Interviewer: The target is the FKBP-type PPIase domain of trigger factor from Pelagibacter ubique: ENLVIFDYKATIDGKDFTGGEGKNTQLILGKDLFIKGFDKQLIGVKKNDEKSVDVTLPENYPQKEYANKKANFICKITEVKKSEEV

The starting binder is a nanobody, numbered sequentially rather than by an antibody scheme: QVQLVESGGGLVQPGGSLRLSCAASGSVFRYTNMGWYRQAPGKQRELVAHITINGRPKYADSVKGRFTISRDNAKNTVYLQMNSLKPEDTAVYYCNEYPGGDHDNPLARYGGAYSWGQGTQVTVSS

Computed backbone of the complex, before any changes:
Amino acid sequence: ENLVIFDYKATIDGKDFTGGEGKNTQLILGKDLFIKGFDKQLIGVKKNDEKSVDVTLPENYPQKEYANKKANFICKITEVKKSEEV
Amino acid sequence: QVQLVESGGGLVQPGGSLRLSCAASGSVFRYTNMGWYRQAPGKQRELVAHITINGRPKYADSVKGRFTISRDNAKNTVYLQMNSLKPEDTAVYYCNEYPGGDHDNPLARYGGAYSWGQGTQVTVSS
């Protein structure tokens, strides 16, 4: 499975929101570990790609004004490599 | 299907200690950061501590010097050693996992991670 390392900036309706940025995020594709449907949209990306990812924030998000809202993530791929099993 | 299981909660007197455990199932543990959160009745869930994939911890100010987070990658388990407990530490404690990295992962702090446990109750009372 591929490991993708990326920075992201997220918006809801074109506006930044608290907690909508991340750096050097490591994500194993195919596990749906992050936000539902997020990792599938990164399949096939290469280093230095910029990818727009659309997801719905989870129902249990503690700021209720953002729960179940659609968010757009702009992801800058910094590395793609194979995950290692130990 | 349960991926995270907290244990180790209970009733303890002020000044006492408890050790919480969070066992994770799944092969991705080594690529995730882990966090402990707590929620008292009527309050928002708050971050207590998190630990990166390489074992670097960070703590909320309210628990610094009293709580220690650690991880055992061979057992897919994260721990929270809680010493010098106070009544204000009373809460349900939850663990979560989120993608590893050098960020504090604001979505995890706000409950956005996909993997949460059911929680374990800690009660500090005379």
């Amino acid at each position: 499975e591929n490991l993708v390392i990326f920075d992201y900036k997220a918006t809801i309706d074109g506006k930044d929101f608290t907690g909508g940025e991340g750096k050097n995020t490591q994500l194993i594709l195919g596990k749906d570990l992050f936000i539902k449907g997020f990792d599938k949209q990164l399949i096939g990306v290469k280093k230095n790609d910029e990818k727009s990812v659309d997801v719905t924030l989870p129902e249990n998000y503690p700021q209720k004004e953002y729960a179940n809202k659609k968010a757009n993530f702009i992801c800058k791929i910094t590395e793609v490599k194979k995950s290692e099993e130990v | 299907q349960v991926q995270l299981v907290e244990s180790g909660g209970g009733l303890v007197q002020p000044g006492g200690s408890l050790r919480l455990s969070c066992a994770a199932s799944g092969s991705v543990f080594r690529y995730t950061n882990m966090g402990w959160y707590r929620q008292a009745p009527g309050k928002q869930r708050e971050l207590v501590a998190h630990i990166t994939i390489n074992g670097r911890p960070k703590y909320a100010d309210s628990v610094k010097g009293r709580f220690t987070i650690s991880r055992d990658n061979a057992k897919n388990t994260v721990y929270l050693q809680m010493n010098s407990l106070k009544p204000e530490d009373t809460a349900v404690y939850y663990c979560n996992e989120y993608p590893g990295g050098d960020h504090d992962n604001p979505l995890a702090r706000y409950g956005g991670a996909y993997s949460w446990g059911q929680g374990t109750q800690v009660t500090v009372s005379s």

Where does it sit?

Designer: Its CDR3 runs along the target's T25–L27 strand and reaches a greasy patch around target F34, I35 and Y61. CDR1 rests on target I28. All structures and changes in binding here are computed predictions, unconfirmed by measurement.

Interviewer: What do Y110D, G111F and Y114F do in CDR3?

Designer: The modelled interface deteriorates, and no reliable pose emerges. Y110 loses the ring that lay against target P62, and Y114 the hydroxyl available for bonding to the target's backbone at I35 and K36. Either could matter, as could the added bulk at 111.

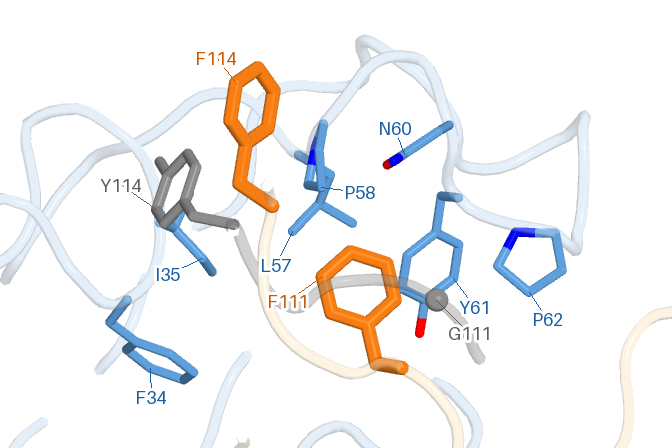
Y114F and G111F, overlaid on the earlier pose near target F34, I35 and Y61, with old side chains gray, new ones orange and target residues blue. Each close-up shows one of several predicted models, with close polar atoms joined by dashes; the discussion ignores those that don't recur across predictions.

Interviewer: And I53M in CDR2, with L107P and Y110V?

Designer: The modelled interface deteriorates sharply, leaving the placement uncertain. I53 only grazed target Q26, but L107 nestled among target F34, I35, Y61 and F73. Proline's shorter reach and constrained backbone are plausible causes, though untested alone.

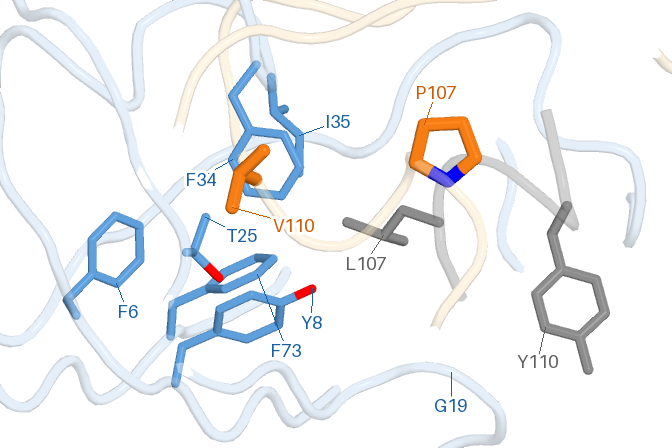
L107P and Y110V, overlaid on the earlier pose near target Y8, F34 and I35.

Interviewer: How about H103K, N105L and G112V in CDR3?

Designer: That variant worsens the modelled interface and has no dependable pose. H103's ring lay against target G22 and T25, which a flexible lysine may not reproduce. The other two positions made little contact, and the effects can't be separated.

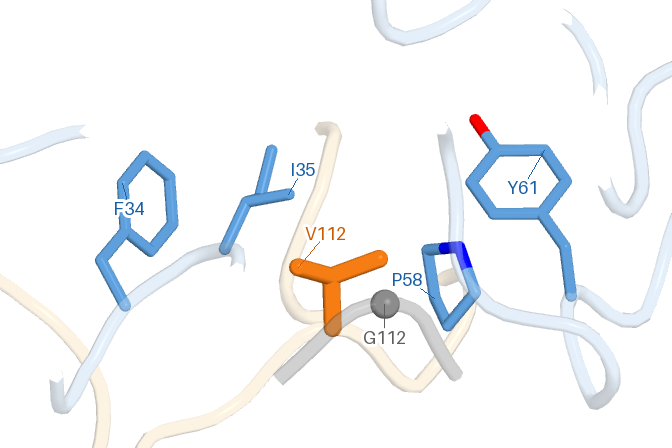
G112V near target F34, I35, P58 and Y61.

Interviewer: G100D with L107Y?

Designer: A large deterioration of the modelled interface, with no clear docking. G100 paired backbone to backbone with target Q26. Aspartate adds charge beside that pairing, while tyrosine may be too large or polar for L107's hydrophobic niche.

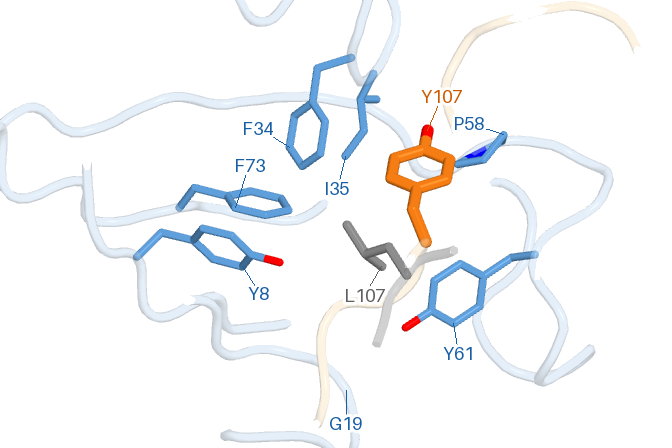
L107Y near target F34, I35, Y61 and F73.

Interviewer: What about G100S alone?

Designer: The modelled interface holds about steady. Serine keeps the backbone bond to target Q26, so a small side chain seems tolerable, although P99 leaves target T25 and Y114 loses its bond to target K36. Glycine stays.

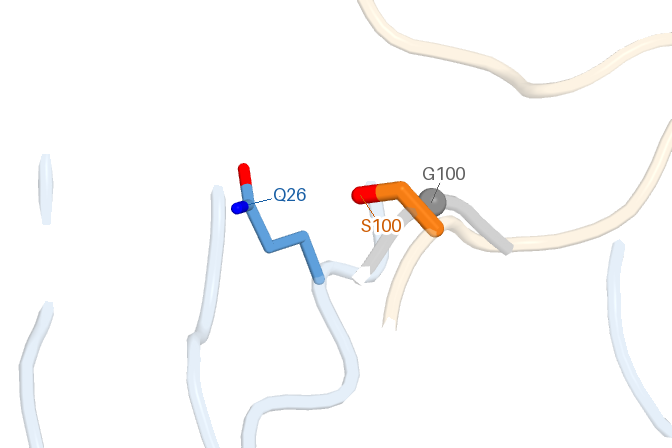
G100S beside target Q26.

Interviewer: And G111E?

Designer: The modelled interface deteriorates and the pose becomes unreliable. G111 had no stable target contact, so lost contacts don't explain it. The loop may need glycine's flexibility or small size here, which would also fit the variant containing G111F.

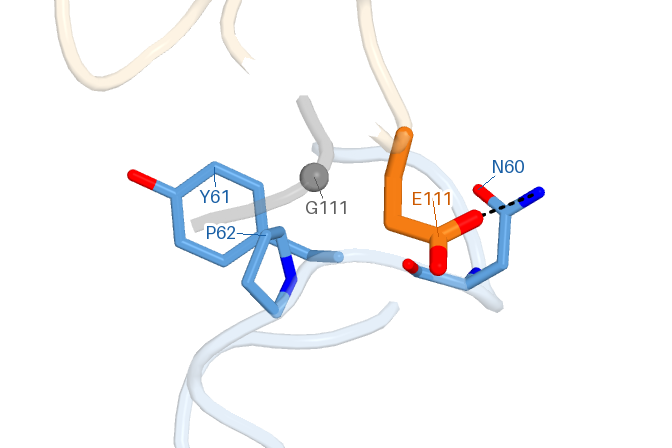
G111E near target N60, Y61 and P62.

Interviewer: R30P in CDR1, together with D102M?

Designer: The modelled interface suffers badly, with no trustworthy pose. R30 brushed target E84 and V86, and D102 hydrogen-bonded to target N24. Methionine can't replace that polar side chain, and proline may distort CDR1.

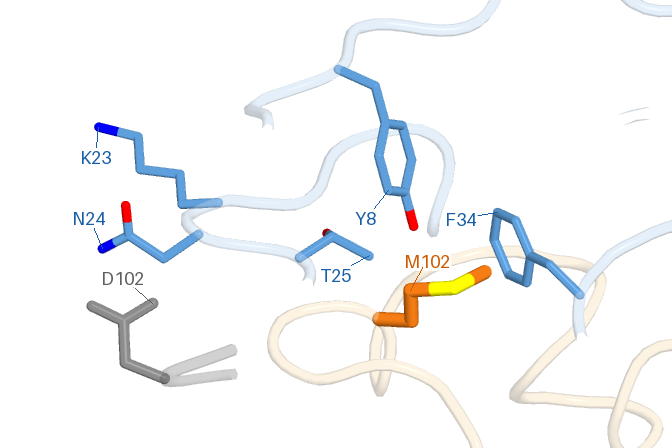
D102M, overlaid on the earlier pose near target K23, N24 and T25.

Interviewer: What happens with L107P, G112L and S115F?

Designer: The modelled interface deteriorates severely, and the binder finds no convincing placement. Neither G112 nor S115 touched the target consistently. L107's hydrophobic packing is again given up for proline, a suspect but not an isolated cause.

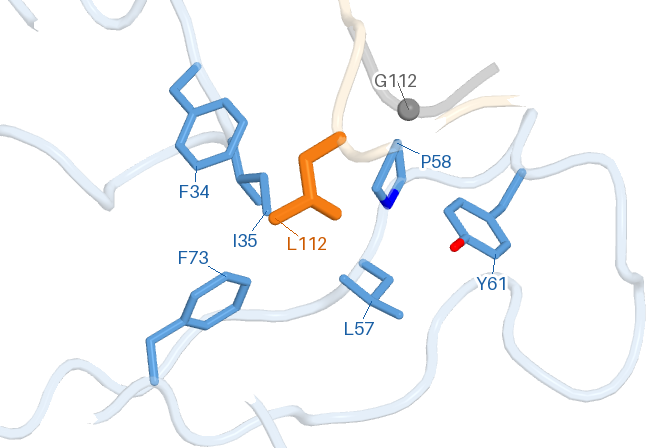
G112L, overlaid on the earlier pose near target F34, I35 and Y61.

Interviewer: I53T with R109L?

Designer: The modelled interface improves, making this the best design so far. T53 still only grazes target Q26, and position 109 has no stable contact either way. Elsewhere, H103 gains a hydrogen bond to target Y8, and D104 pairs backbones with target E21 despite their like charges. L107 leaves target Y61, and the D102 bond to target N24 and Y114 bond to target K36 disappear. CDR3 seems to resettle, but neither mutation can take sole credit.

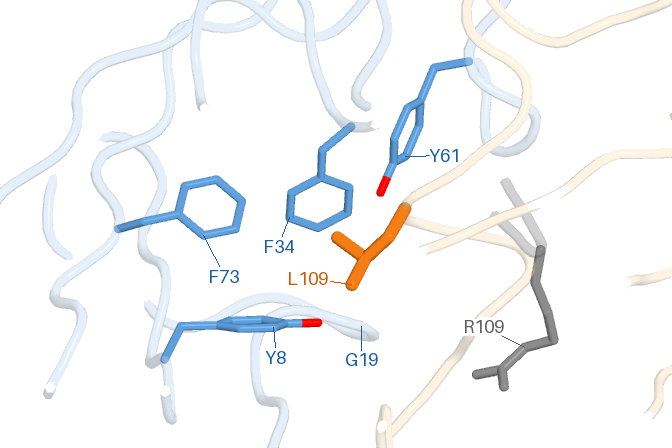
R109L near target Y8, F34 and Y61, with the old binder overlaid on the new pose.

Interviewer: From there, P99H, D102W and L109I?

Designer: The modelled interface deteriorates greatly and no pose is secure. P99 lay against target T25 and F34, and D102 paired backbones with target K23. Larger rings could disturb this close approach, though the branching change at 109 may contribute.

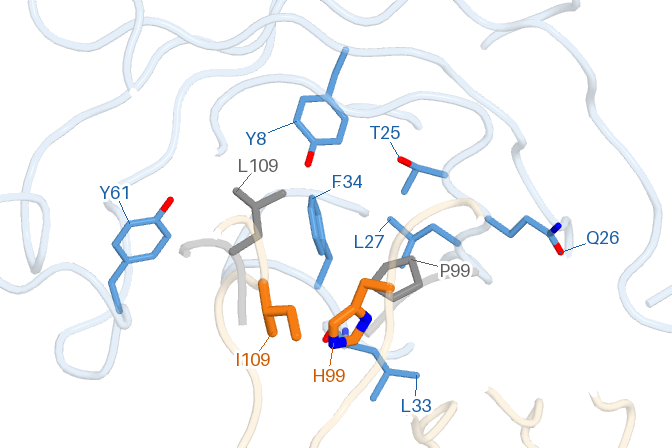
P99H and L109I near target T25, F34 and Y61.

Interviewer: V28I in CDR1, with A108G?

Designer: Little changes overall in the modelled interface. The binder's new isoleucine keeps contact with target I28 but not K31, and G108 skims target Y61. Y114 gains packing on target L27 and F34, while Y31 loses its bond to target E84. These may cancel out, and neither mutation is kept.

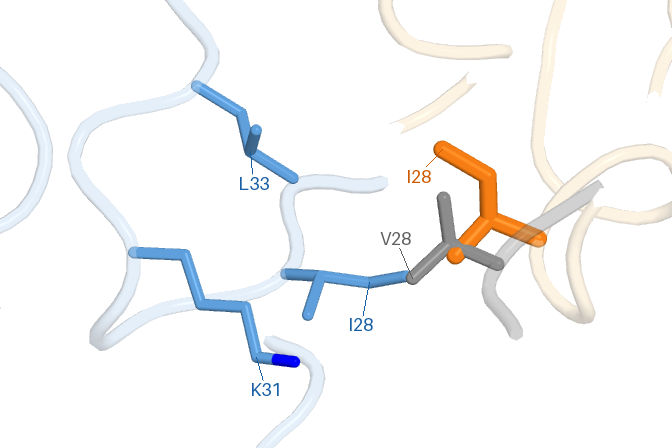
V28I near target I28, K31 and L33.

Interviewer: G100R and L107K?

Designer: They leave the modelled interface worse, without a reliable pose. L107 has no stable contact in the best design so far, so lost packing is an unlikely explanation. Arginine might crowd position 100's backbone pairing with target Q26.

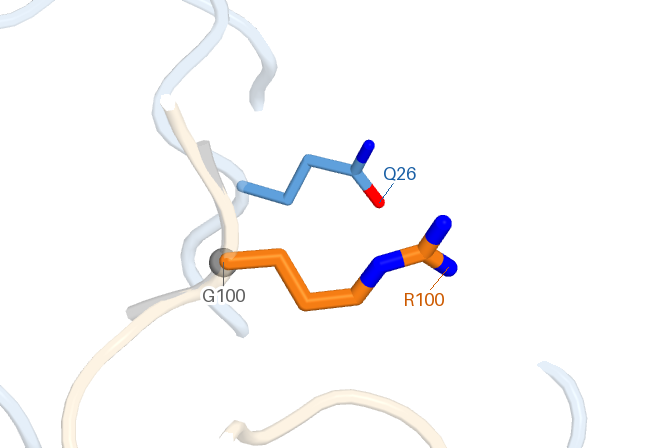
G100R beside target Q26.

Interviewer: Y31G in CDR1, with L107G?

Designer: The modelled interface deteriorates drastically, and the docking is uncertain. Y31 packed against target L3, I28, S83 and E84 and hydrogen-bonded to that glutamate's backbone. Glycine offers neither ring nor hydroxyl, and both mutations may loosen their loops.

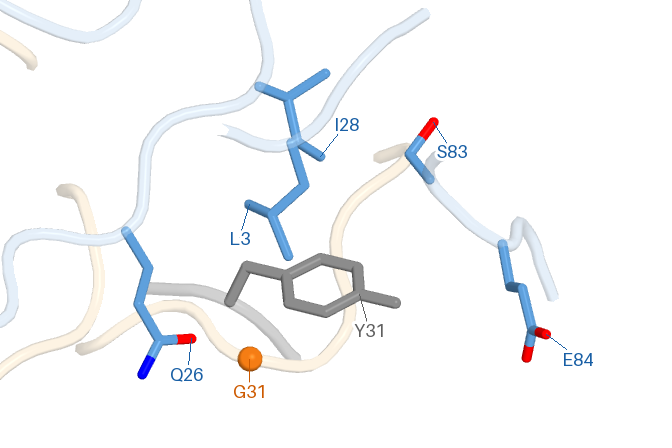
Y31G near target L3, I28, S83 and E84.

Interviewer: What does G112L do by itself?

Designer: It improves the modelled interface and is carried forward. Glycine merely brushed target P58 and N60, whereas leucine packs against target F34, I35, P58 and Y61, probably burying that hydrophobic patch. The pose shifts, and Y114 gains target L27 and F34. The same mutation appeared in a much poorer variant earlier, so companions or background can mask a useful change.

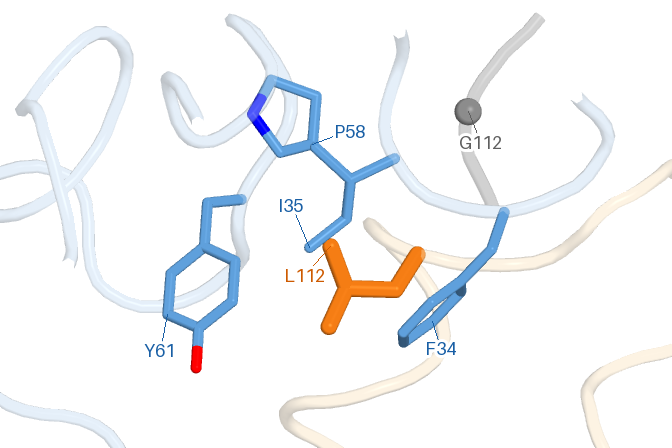
G112L against target F34, I35, P58 and Y61, with the old binder overlaid on the new pose.

Interviewer: G100S combined with L107F?

Designer: The modelled interface deteriorates substantially. S100 keeps the bond to target Q26, but F107 loses leucine's light touch on target P62, and Y114 leaves target F34. G100S was neutral earlier, which points toward phenylalanine, although that was in a different background.

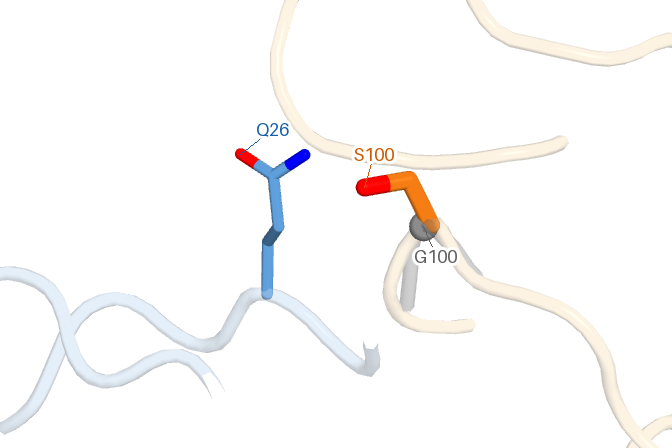
G100S beside target Q26.

Interviewer: R30K, T53V and Y114P, one in each CDR?

Designer: Together they worsen the modelled interface. Lysine fails to keep R30's salt bridge with target E84. Valine lacks the hydroxyl of T53, which by now hydrogen-bonds to target Q26. Proline gives up Y114's packing on target L27, L33 and F34, and framework V2 also leaves target L33. Any of these could contribute.

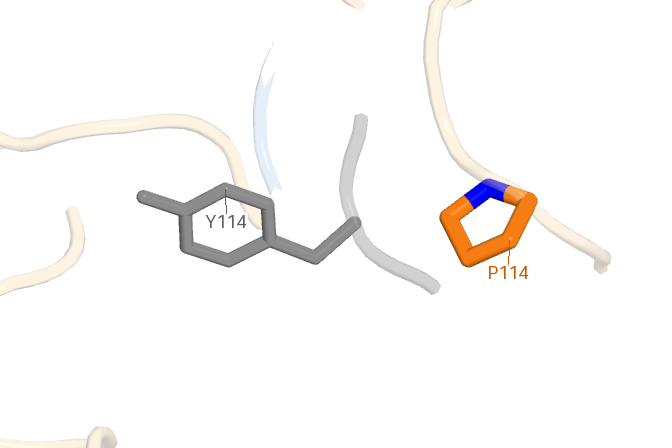
Y114P, with the old binder overlaid on the new pose and no target residue near enough to draw.

Interviewer: H103D, L107E and Y110A?

Designer: The modelled interface improves, and this becomes the best design so far. D103 gives up histidine's contacts with target Y8 and T25, A110 loses tyrosine's packing on target P62, and E107 skims that proline as leucine did. D102 gains packing on target K23 and N24, but the contacts don't really explain the improvement.

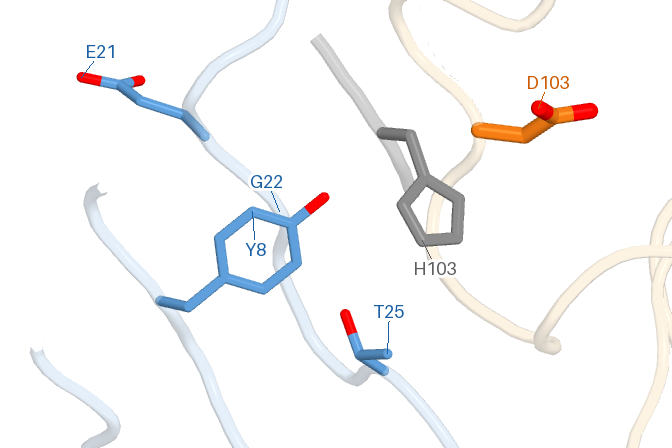
H103D near target Y8, E21, G22 and T25.

Interviewer: P99I with D102Y?

Designer: The modelled interface takes a steep decline. Isoleucine adds target T25 and L27 to proline's F34 contact, but Y102 loses aspartate's bonds to target K23 and N24. The pose shifts, G100 unpairs from target Q26, and L112 trades target P58 for Y8. Extra packing apparently can't offset the lost hydrogen bonds.

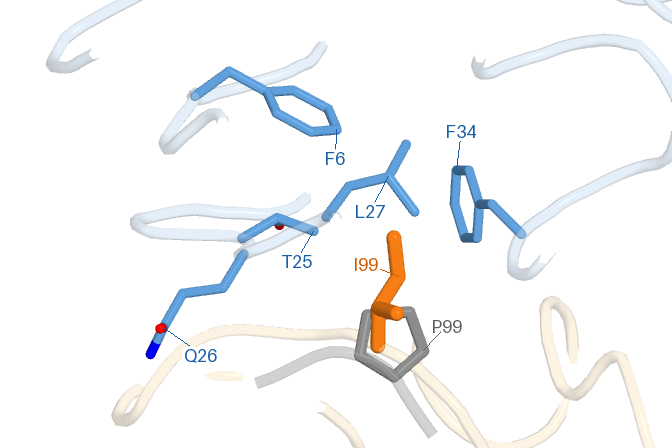
P99I near target T25, Q26, L27 and F34.

Interviewer: T32S in CDR1, K58N in CDR2 and D103S?

Designer: The modelled interface improves, and all three are kept. Positions 32 and 58 make no stable contact before or after. Unlike aspartate, S103 hydrogen-bonds to target E21's backbone, and D104 gains bonds to the backbone of target G19 and G20, while D102 loosens its hold on target K23 and N24. Removing a negative charge near target E21 plausibly helps, though D103S isn't isolated.

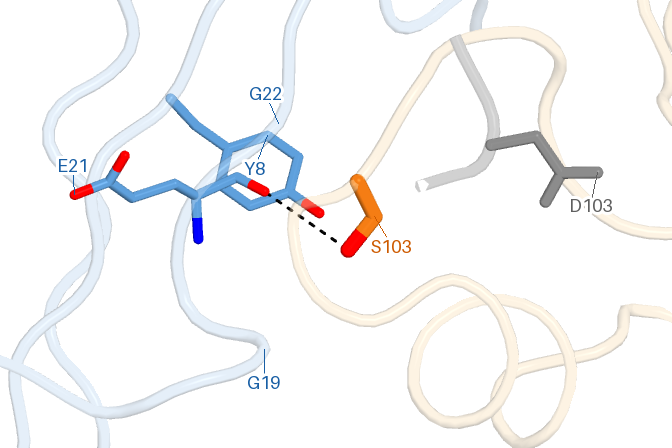
D103S near target G19, E21 and G22, with the old binder overlaid on the new pose.

Interviewer: Which design comes out best overall?

Designer: That one, with a confidently modelled interface far better than the start's. It carries T32S, I53T, K58N, H103S, L107E, R109L, Y110A and G112L: QVQLVESGGGLVQPGGSLRLSCAASGSVFRYSNMGWYRQAPGKQRELVAHITTNGRPNYADSVKGRFTISRDNAKNTVYLQMNSLKPEDTAVYYCNEYPGGDSDNPEALAGLAYSWGQGTQVTVSS

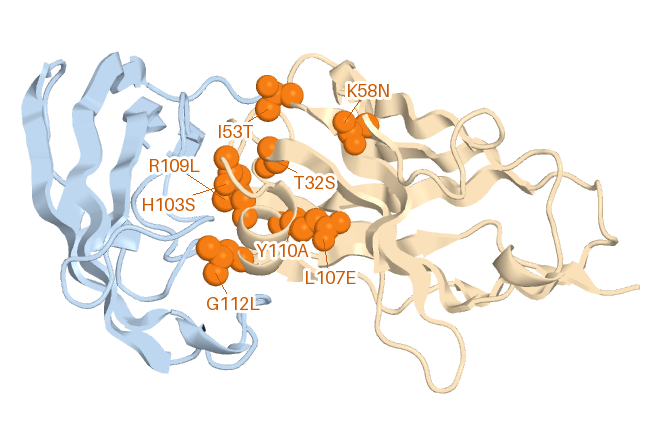
The final complex, with the target pale blue, the binder pale orange and side chains that differ from the start as orange spheres.

Interviewer: So what does this target want from a binder?

Designer: The predictions favor hydrophobic cover for the target's F34 region. Leucine at 112 has the clearest support, improving the modelled interface on its own. P99, L109 and Y114 also pack on target F34 in the final design, and A108 on target Y61.

Along the target's G19–Q26 stretch, they favor small or polar residues that hydrogen-bond to its backbone: G100, D102, S103 and D104. In CDR1, they favor V28 and the Y31 ring against target I28, with R30 forming a salt bridge to target E84.

They argue against glutamate in place of G111. Less certainly, since these changes came in combinations, they disfavor charge at 100, large hydrophobic residues at 102, proline or aromatics at 107, and replacing P99, Y31 or Y114.